# Reshaping a nanobody against a bacterial plasmid stabilization protein

The surface this nanobody covered was largely helical, rich in aromatic side chains and asparagines, and bordered by a strand near the target's N-terminus. The target was a bacterial plasmid stabilization system protein, or possibly one domain of it.

Target sequence: MHNIFYTPQAQKDLADIRDFIEKNDPEIAIKVIETIFFYINNLSLFPHIGKQSNSQLWCREIIEPTFRYRIIYEYDGTHVRVVAIFKYKNM

Starting nanobody: QVQLQESGGGLVQTGGSLRLSCKASGRGFSKLNSAWSRQAPGKQREFVASISPSGGLTYYSGSVKGRFTVSRDNAKETVYLQMNDLKPEDSAVYYCAADRPIKLDFSEITTDYWGRGTQVTVSS

Backbone model:
């Protein structure tokens, strides 16, 4: 099991995502955040499931496919650090 | 505190099916994420599948996607792994795990629970 930490940027990204969606639909904002966290939680057990990130060379990424977010993280053998979360375009 | 017990393992022929169960004792299992992993002799433990507390979200490793289905029955405090079209490379000890969902308040409390495992052997 691995503890998961968030950089200040990742915390801001999550808050910005929630705040943006919440203006129009608070229930959807909750659903989006819970969905992102479900995929992040898998890293606690299996930090190697992400592949090398195209956007950040020393990081790995996983894809949240429902709302289409990229989740960028680092793994140093002991801790998982989520670095950034952002919506991605197909392709 | 939650304790997990796997069952349903055994010997099965290639192409066969097995259903694993992970039964929880203690309070609050229905509020936890749950996952299956497996470990074959001489190999590292690998992710198999995971499921959200409500059962509405699932995630599968590429090696089992399309053949395995994770589900849960929260009234019975049980998570299942239906394994179809089994192959010799699926032979392993299968472990059940559970973990608290992360919340937006960024509390770093992460708790995990592991079962003792159940052996699955797929013969040629």
């Amino acid at each position: 099991m691995h503890n998961i930490f968030y950089t200040p940027q990742a915390q801001k990204d999550l808050a910005d995502i929630r705040d943006f969606i919440e203006k129009n639909d608070p229930e959807i904002a909750i659903k989006v955040i819970e969905t992102i966290f479900f995929y992040i939680n898998n890293l606690s057990l299996f930090p190697h499931i992400g592949k090398q990130s195209n956007s950040q060379l020393w990081c790995r990424e996983i894809i949240e496919p429902t709302f289409r977010y990229r989740i960028i993280y680092e793994y140093d053998g002991t801790h998982v650090r989520v670095v950034a979360i952002f919506k991605y375009k197909n392709m | 505190q939650v304790q997990l017990q796997e069952s349903g393992g055994g010997l099965v022929q290639t192409g066969g099916s097995l259903r694993l169960s992970c039964k929880a004792s203690g309070r609050g299992f229905s509020k936890l994420n749950s996952a299956w992993s497996r470990q074959a002799p001489g190999k590292q433990r690998e992710f198999v599948a995971s499921i959200s507390p409500s059962g509405g979200l699932t995630y599968y490793s590429g090696s089992v996607k399309g053949r395995f289905t994770v589900s849960r029955d929260n009234a019975k405090e049980t998570v299942y792994l239906q394994m179809n079209d089994l192959k010799p490379e699926d032979s392993a000890v299968y472990y059940c795990a559970a973990d608290r969902p992360i919340k937006l308040d960024f509390s770093e409390i992460t708790t995990d629970y592991w079962g003792r495992g159940t052996q699955v052997t797929v013969s040629s």

All structures and binding effects here were computed, and none was measured. Residues were numbered sequentially along each chain, without an antibody numbering scheme.

In each round, a script made one or two swaps in the incumbent, the best design so far, and the result was compared with that incumbent. Every swap was in the binder, whose three variable loops are CDR1, CDR2 and CDR3.

## Round 1: Ile102Lys and Phe106Gly

We began in CDR3, where Ile102 lay against the target's Tyr6, Phe37 and Asn41, and Phe106 against its Tyr6, Gln11, Leu14 and Phe37. Swapping them for lysine and glycine was predicted to be neutral, so the starting design stayed.

Glycine made no lasting contact, while lysine met the target's Ile4 and Asn41, forming a backbone hydrogen bond with the latter. Gains may have offset losses.

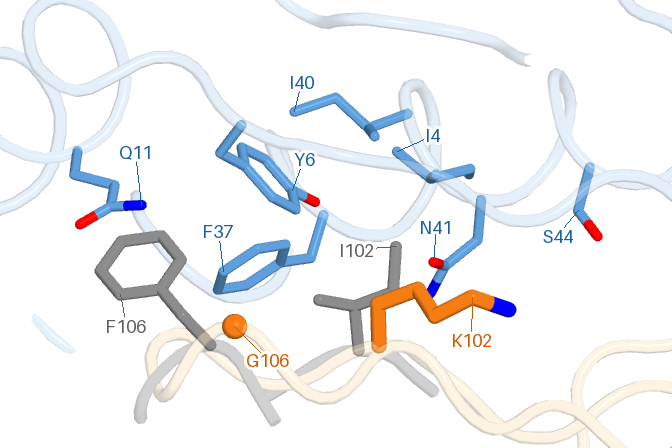
Ile102Lys and Phe106Gly near the target's Ile4, Tyr6, Phe37 and Asn41, with old side chains gray, new ones orange and target residues blue. Here and below, any dashes link polar atoms that lie close in one sampled model; the description keeps to bonds found in a majority of the models.

## Round 2: Arg100Glu

Arg100, in CDR3, had a backbone hydrogen bond to the target's Asn41. Reversing its charge was predicted to be highly beneficial, and the Glu100 design became the incumbent.

The backbone bond remained and no new contact appeared, so the contacts did not explain the gain. Longer-range electrostatics or the loop's preferred shape may have mattered.

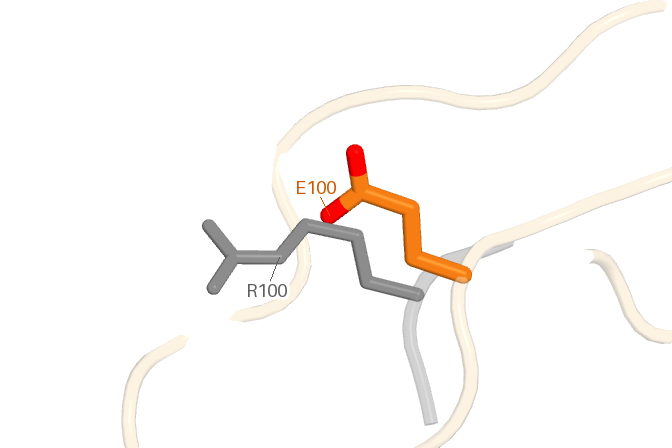
Arg100Glu, with no target residue close enough to be drawn.

## Round 3: Glu108Arg

Further along CDR3, Glu108 only grazed the target's Asn3 and Phe5. With arginine there, predicted binding was weaker, and the swap was dropped.

Arginine found no stable partner, and the binder's Leu104 left the target's Ile33. Perhaps the loop had shifted unfavorably.

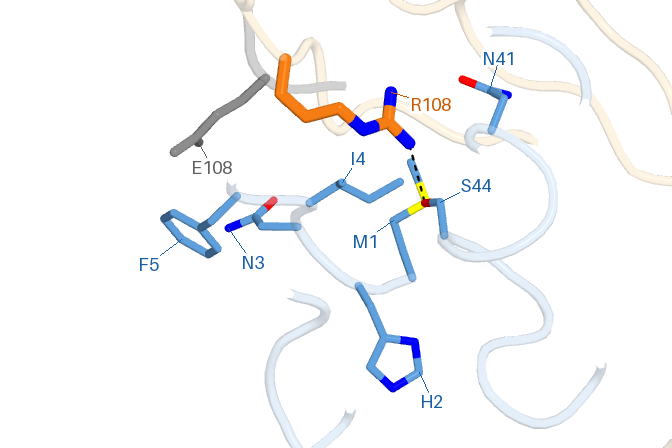
Glu108Arg beside the target's Asn3, Ile4 and Phe5.

## Round 4: Asn33Leu and Asp99Lys

Asn33 in CDR1 brushed the target's Phe38 and Asn41, and Asp99 in CDR3 brushed its Asn41, Ser44 and Leu45. The leucine and lysine version was a poorer predicted binder and was set aside.

Both newcomers settled against those neighbors, and lysine hydrogen-bonded to the target's Asn41. However, the binder's Glu100 lost its bond to that asparagine, and its Ile102 left the target's Phe37 and Ile40. Closer local packing may have displaced the rest of CDR3.

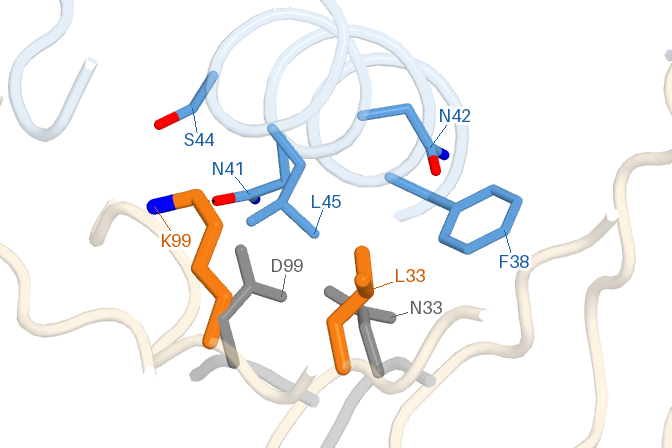
Asn33Leu and Asp99Lys with the target's Phe38, Asn41, Ser44 and Leu45.

## Round 5: Asp99Lys and Thr110Leu

Here the same lysine swap was paired with one at Thr110, a CDR3 residue in faint contact with the target's Met1. The pair was predicted to be very harmful, leaving the incumbent in place.

Lysine rested on the target's Asn41, and leucine held nothing steadily. The binder's Ile102 lost its backbone bond to that asparagine, and its Asp112 and Trp114 left the target's Leu45 and Phe46. Either swap could have caused the disturbance.

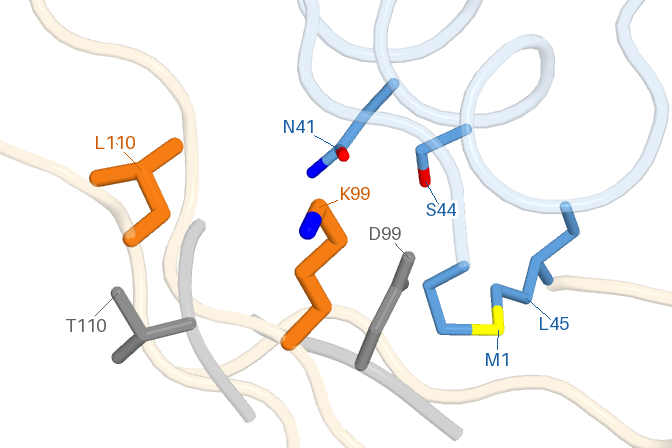
Asp99Lys and Thr110Leu with the target's Met1, Asn41, Ser44 and Leu45.

## Round 6: Ile51Tyr and Thr111Ile

Ile51 in CDR2 hardly reached the target's Phe38, and Thr111 in CDR3 hardly reached its Met1. With tyrosine and isoleucine, the design was far less likely to bind, by the model, and was discarded.

No reliable placement on the target emerged. Position 51 usually faces into a nanobody, so tyrosine may have crowded the fold, but that swap was never tested alone.

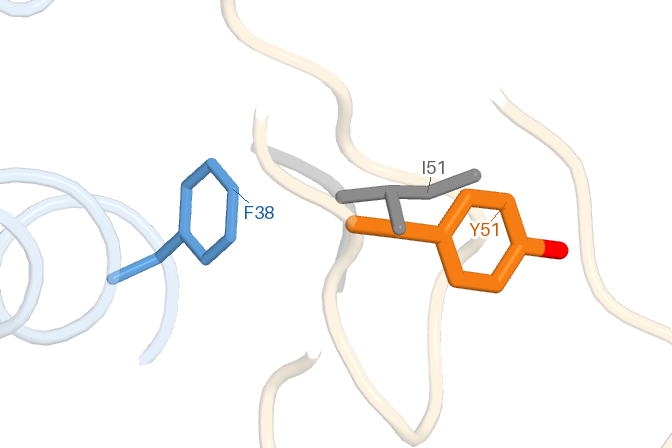
Ile51Tyr near the target's Phe38.

## Round 7: Thr58Arg and Phe106Ser

Thr58 in CDR2 skimmed the target's Phe38 and Tyr39, while Phe106 sat against its Tyr6, Leu14 and Phe37. Predicted binding was much weaker after these swaps, and neither was kept.

Arginine stayed peripheral, and serine made no sustained contact. Uncovering a hydrophobic patch was a plausible cost, although round 1 had tolerated glycine at 106 in different company.

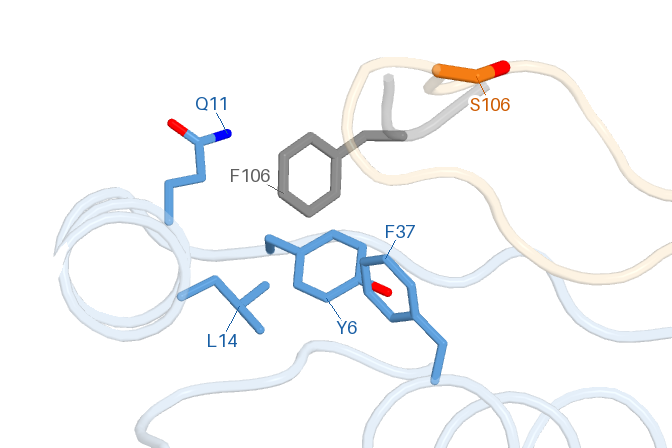
Phe106Ser with the target's Tyr6, Gln11, Leu14 and Phe37.

## Round 8: Phe106Ile and Asp112Thr

This time Phe106, on that same patch, was swapped along with Asp112, a CDR3 residue touching the target's Met1 and Leu45. The combination was predicted to be strongly deleterious and went no further.

Isoleucine, though hydrophobic, failed to hold the patch, perhaps for lack of the ring's reach. Threonine kept only the target's Leu45, and the binder's Glu100 lost its backbone bond. The cost could not be divided between the swaps.

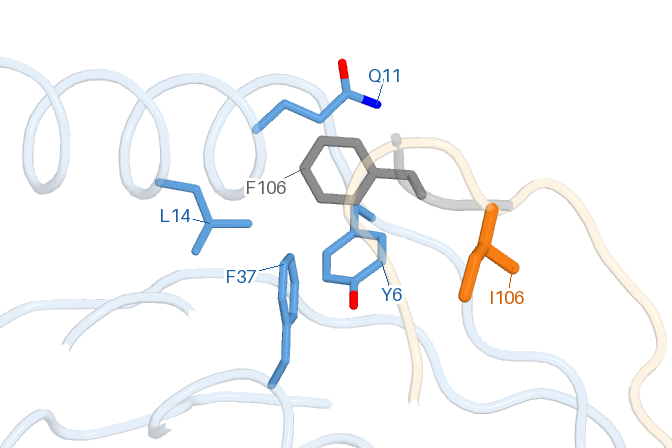
Phe106Ile with the target's Tyr6, Gln11, Leu14 and Phe37.

## Round 9: Thr110Leu and Thr111Ile

Both CDR3 threonines sat at the fringe of the target's Met1. Making them hydrophobic was predicted to be helpful, and this design took over as the incumbent, carrying Glu100 with it.

Leu110 nestled against the target's His2 and Ile4 and formed backbone hydrogen bonds with His2, while Ile111 remained marginal. CDR3 seemed to have paired with the target's N-terminal segment as strands do. Each swap had appeared earlier in a losing pair, so context evidently mattered, and neither could take sole credit.

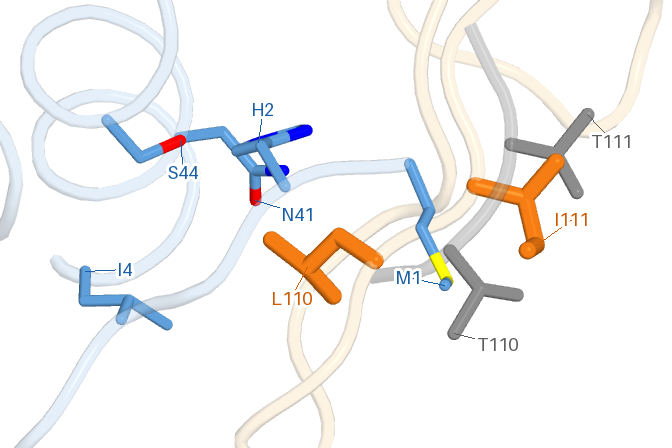
Thr110Leu and Thr111Ile beside the target's Met1, His2 and Ile4.

## Round 10: Ser52Asn

Back in CDR2, Ser52 leaned on the target's Phe38. Asparagine was predicted to be harmless but no advance, so serine stayed.

The new side chain met the same ring, suggesting that either compact polar residue could fit there.

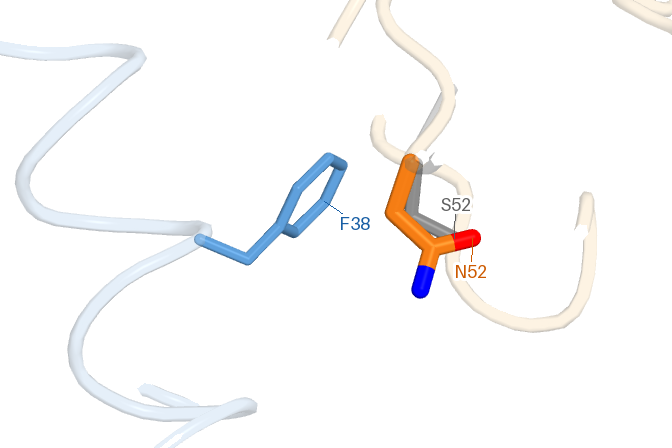
Ser52Asn against the target's Phe38.

## Round 11: Asp99Lys

In the new incumbent, Asp99 hydrogen-bonded to the target's Asn41 and touched its His2 and Leu45. Lysine, now tested alone, made a far poorer predicted binder and was rejected.

It lay along the target's Asn41, Ser44 and Leu45 without the hydrogen bond or the histidine contact. The binder's Asn33 also let go of the target's Asn41. A short acidic side chain probably suited this polar site better than a long basic one.

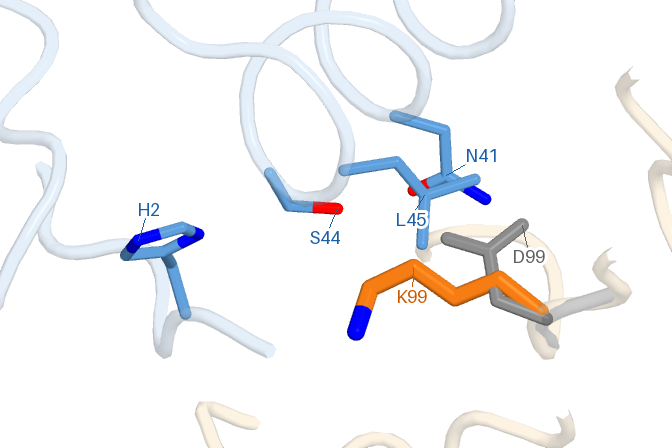
Asp99Lys among the target's His2, Asn41, Ser44 and Leu45.

## Round 12: Asp112Ala

Asp112 by now hydrogen-bonded to the target's His2 and the backbone of its Met1, and also touched its Leu45. Trimming it to alanine was predicted to be deleterious, so aspartate was retained.

Alanine kept only contact with the target's Met1. The likely cost was the carboxylate, a good hydrogen-bond acceptor for a histidine and a chain terminus.

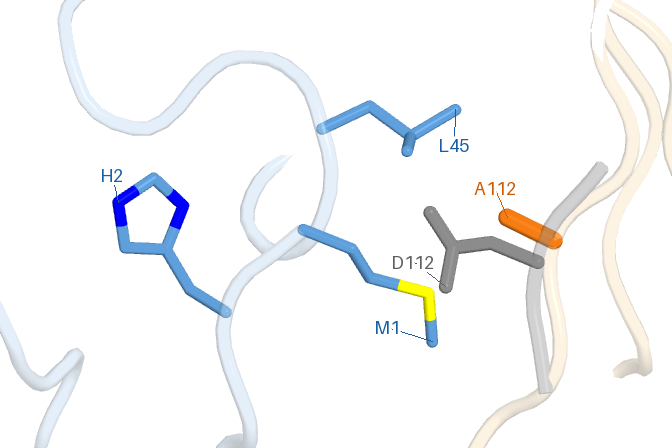
Asp112Ala with the target's Met1, His2 and Leu45.

## Round 13: Ser52Asn and Glu108Arg

Ser52 still rested on the target's Phe38, while Glu108 now touched its Phe5 and paired backbone to backbone with its Ile4. By the model, the doubly swapped design was less likely to bind, and the incumbent stood.

Asparagine kept the ring contact, but arginine left the strand to hydrogen-bond with the target's Asn41 and Ser44. Rounds 3 and 10 made arginine the likelier cause.

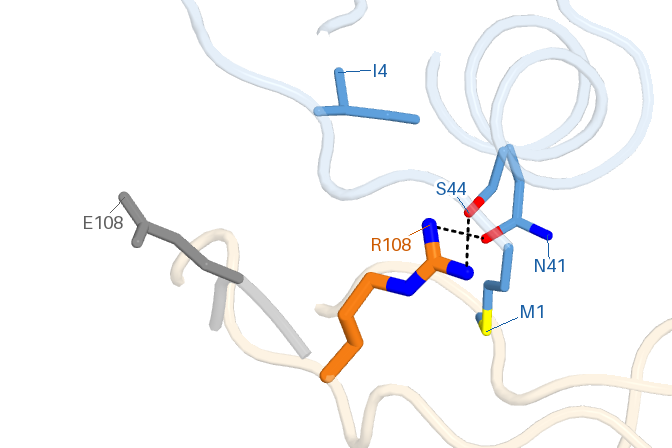
Glu108Arg with the target's Met1, Ile4, Asn41 and Ser44, the old binder laid onto the new pose.

## Round 14: Glu108Lys

Next, Glu108, lying along the target's Ile4 and Phe5, became lysine. The predicted effect was neutral, and glutamate remained.

Lysine also abandoned the strand, bonding to the target's Asn41 and touching its Ser44. Neither positive charge nor the lost backbone pairing could therefore fully explain the arginine results. Arginine's bulkier tip may have been harder to accommodate.

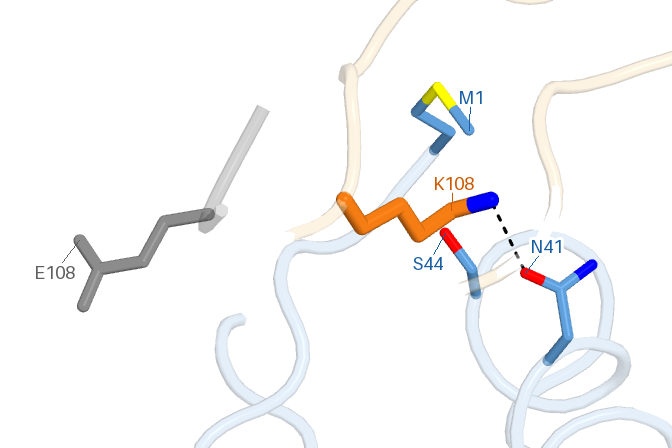
Glu108Lys with the target's Met1, Asn41 and Ser44, the old binder laid onto the new pose.

## Round 15: Asp99Ala and Ile102Tyr

Asp99 linked the target's His2, Asn41 and Leu45, while Ile102 fitted against its Phe37, Ile40 and Asn41, with a backbone bond to the last. Together, the swaps were predicted to be very harmful and were not adopted.

Alanine scarcely reached the target's Asn41. Tyrosine bonded to the backbone of the target's Ile4, while the binder's Glu108 lost its own bond there. Both the missing carboxylate and the intruding ring may have contributed.

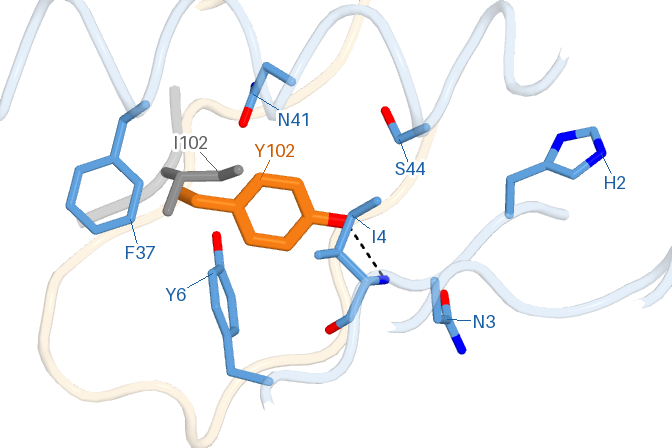
Ile102Tyr with the target's Ile4, Tyr6, Phe37 and Asn41.

## Round 16: Asp99His

Asp99, with those same partners, was then swapped for histidine alone. Predicted binding came out much weaker, so aspartate stayed.

Histidine touched the target's Asn41 and Leu45 but made no hydrogen bond, and the binder's Leu110 lost a bond to the target's His2. Being polar was apparently not enough: aspartate's size and charge both seemed relevant.

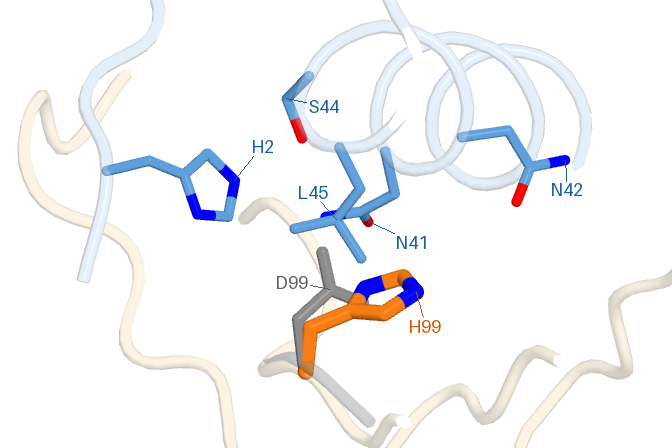
Asp99His among the target's His2, Asn41, Ser44 and Leu45.

## Round 17: Leu57Ile

Leu57 in CDR2 covered the target's Thr35 and Phe38. Its isomer was predicted to be neutral and did not displace the incumbent.

Isoleucine covered the same residues, suggesting that this spot accepted a mid-sized hydrophobic side chain with either branching pattern.

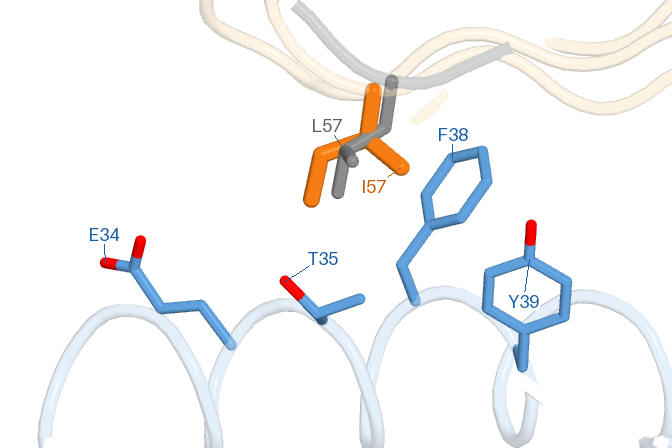
Leu57Ile beside the target's Thr35, Phe38 and Tyr39.

## The resulting design

The overall best came from round 9 and carried Arg100Glu, Thr110Leu and Thr111Ile. It was a far better predicted binder than the start, with a confidently modelled interface.

Final nanobody: QVQLQESGGGLVQTGGSLRLSCKASGRGFSKLNSAWSRQAPGKQREFVASISPSGGLTYYSGSVKGRFTVSRDNAKETVYLQMNDLKPEDSAVYYCAADEPIKLDFSEILIDYWGRGTQVTVSS

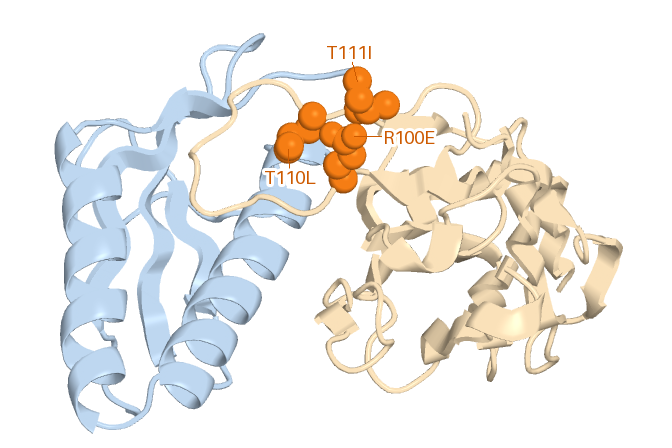
The whole final complex, with the target pale blue, the binder pale orange and side chains that differ from the start as orange spheres.

## What this target wanted

The predictions favored an acidic CDR3 with hydrophobic anchors. The binder's Asp99 had the firmest support, bonding to the target's Asn41 alongside the binder's Asn33 and the backbone at 100 and 102. Glutamate did much better than arginine at 100, for reasons the contacts left open. At the target's Met1 and His2, the model preferred the binder's Asp112 and its Leu110, introduced together with Ile111.

The binder's Ile102, Leu104 and Phe106 covered the patch around the target's Tyr6, Leu14 and Phe37, though none was swapped alone. Around the target's Phe38, the binder could use a compact polar residue at 52 and leucine or isoleucine at 57, with Tyr59 alongside. Its framework residues Phe47 and Trp114, never varied, met the target's Phe46.

The predictions argued against lysine or histidine at binder position 99, arginine at 100 or 108, and alanine at 112. They also suggested caution, on paired swaps only, with tyrosine at 51 or 102 and with removing the ring at 106.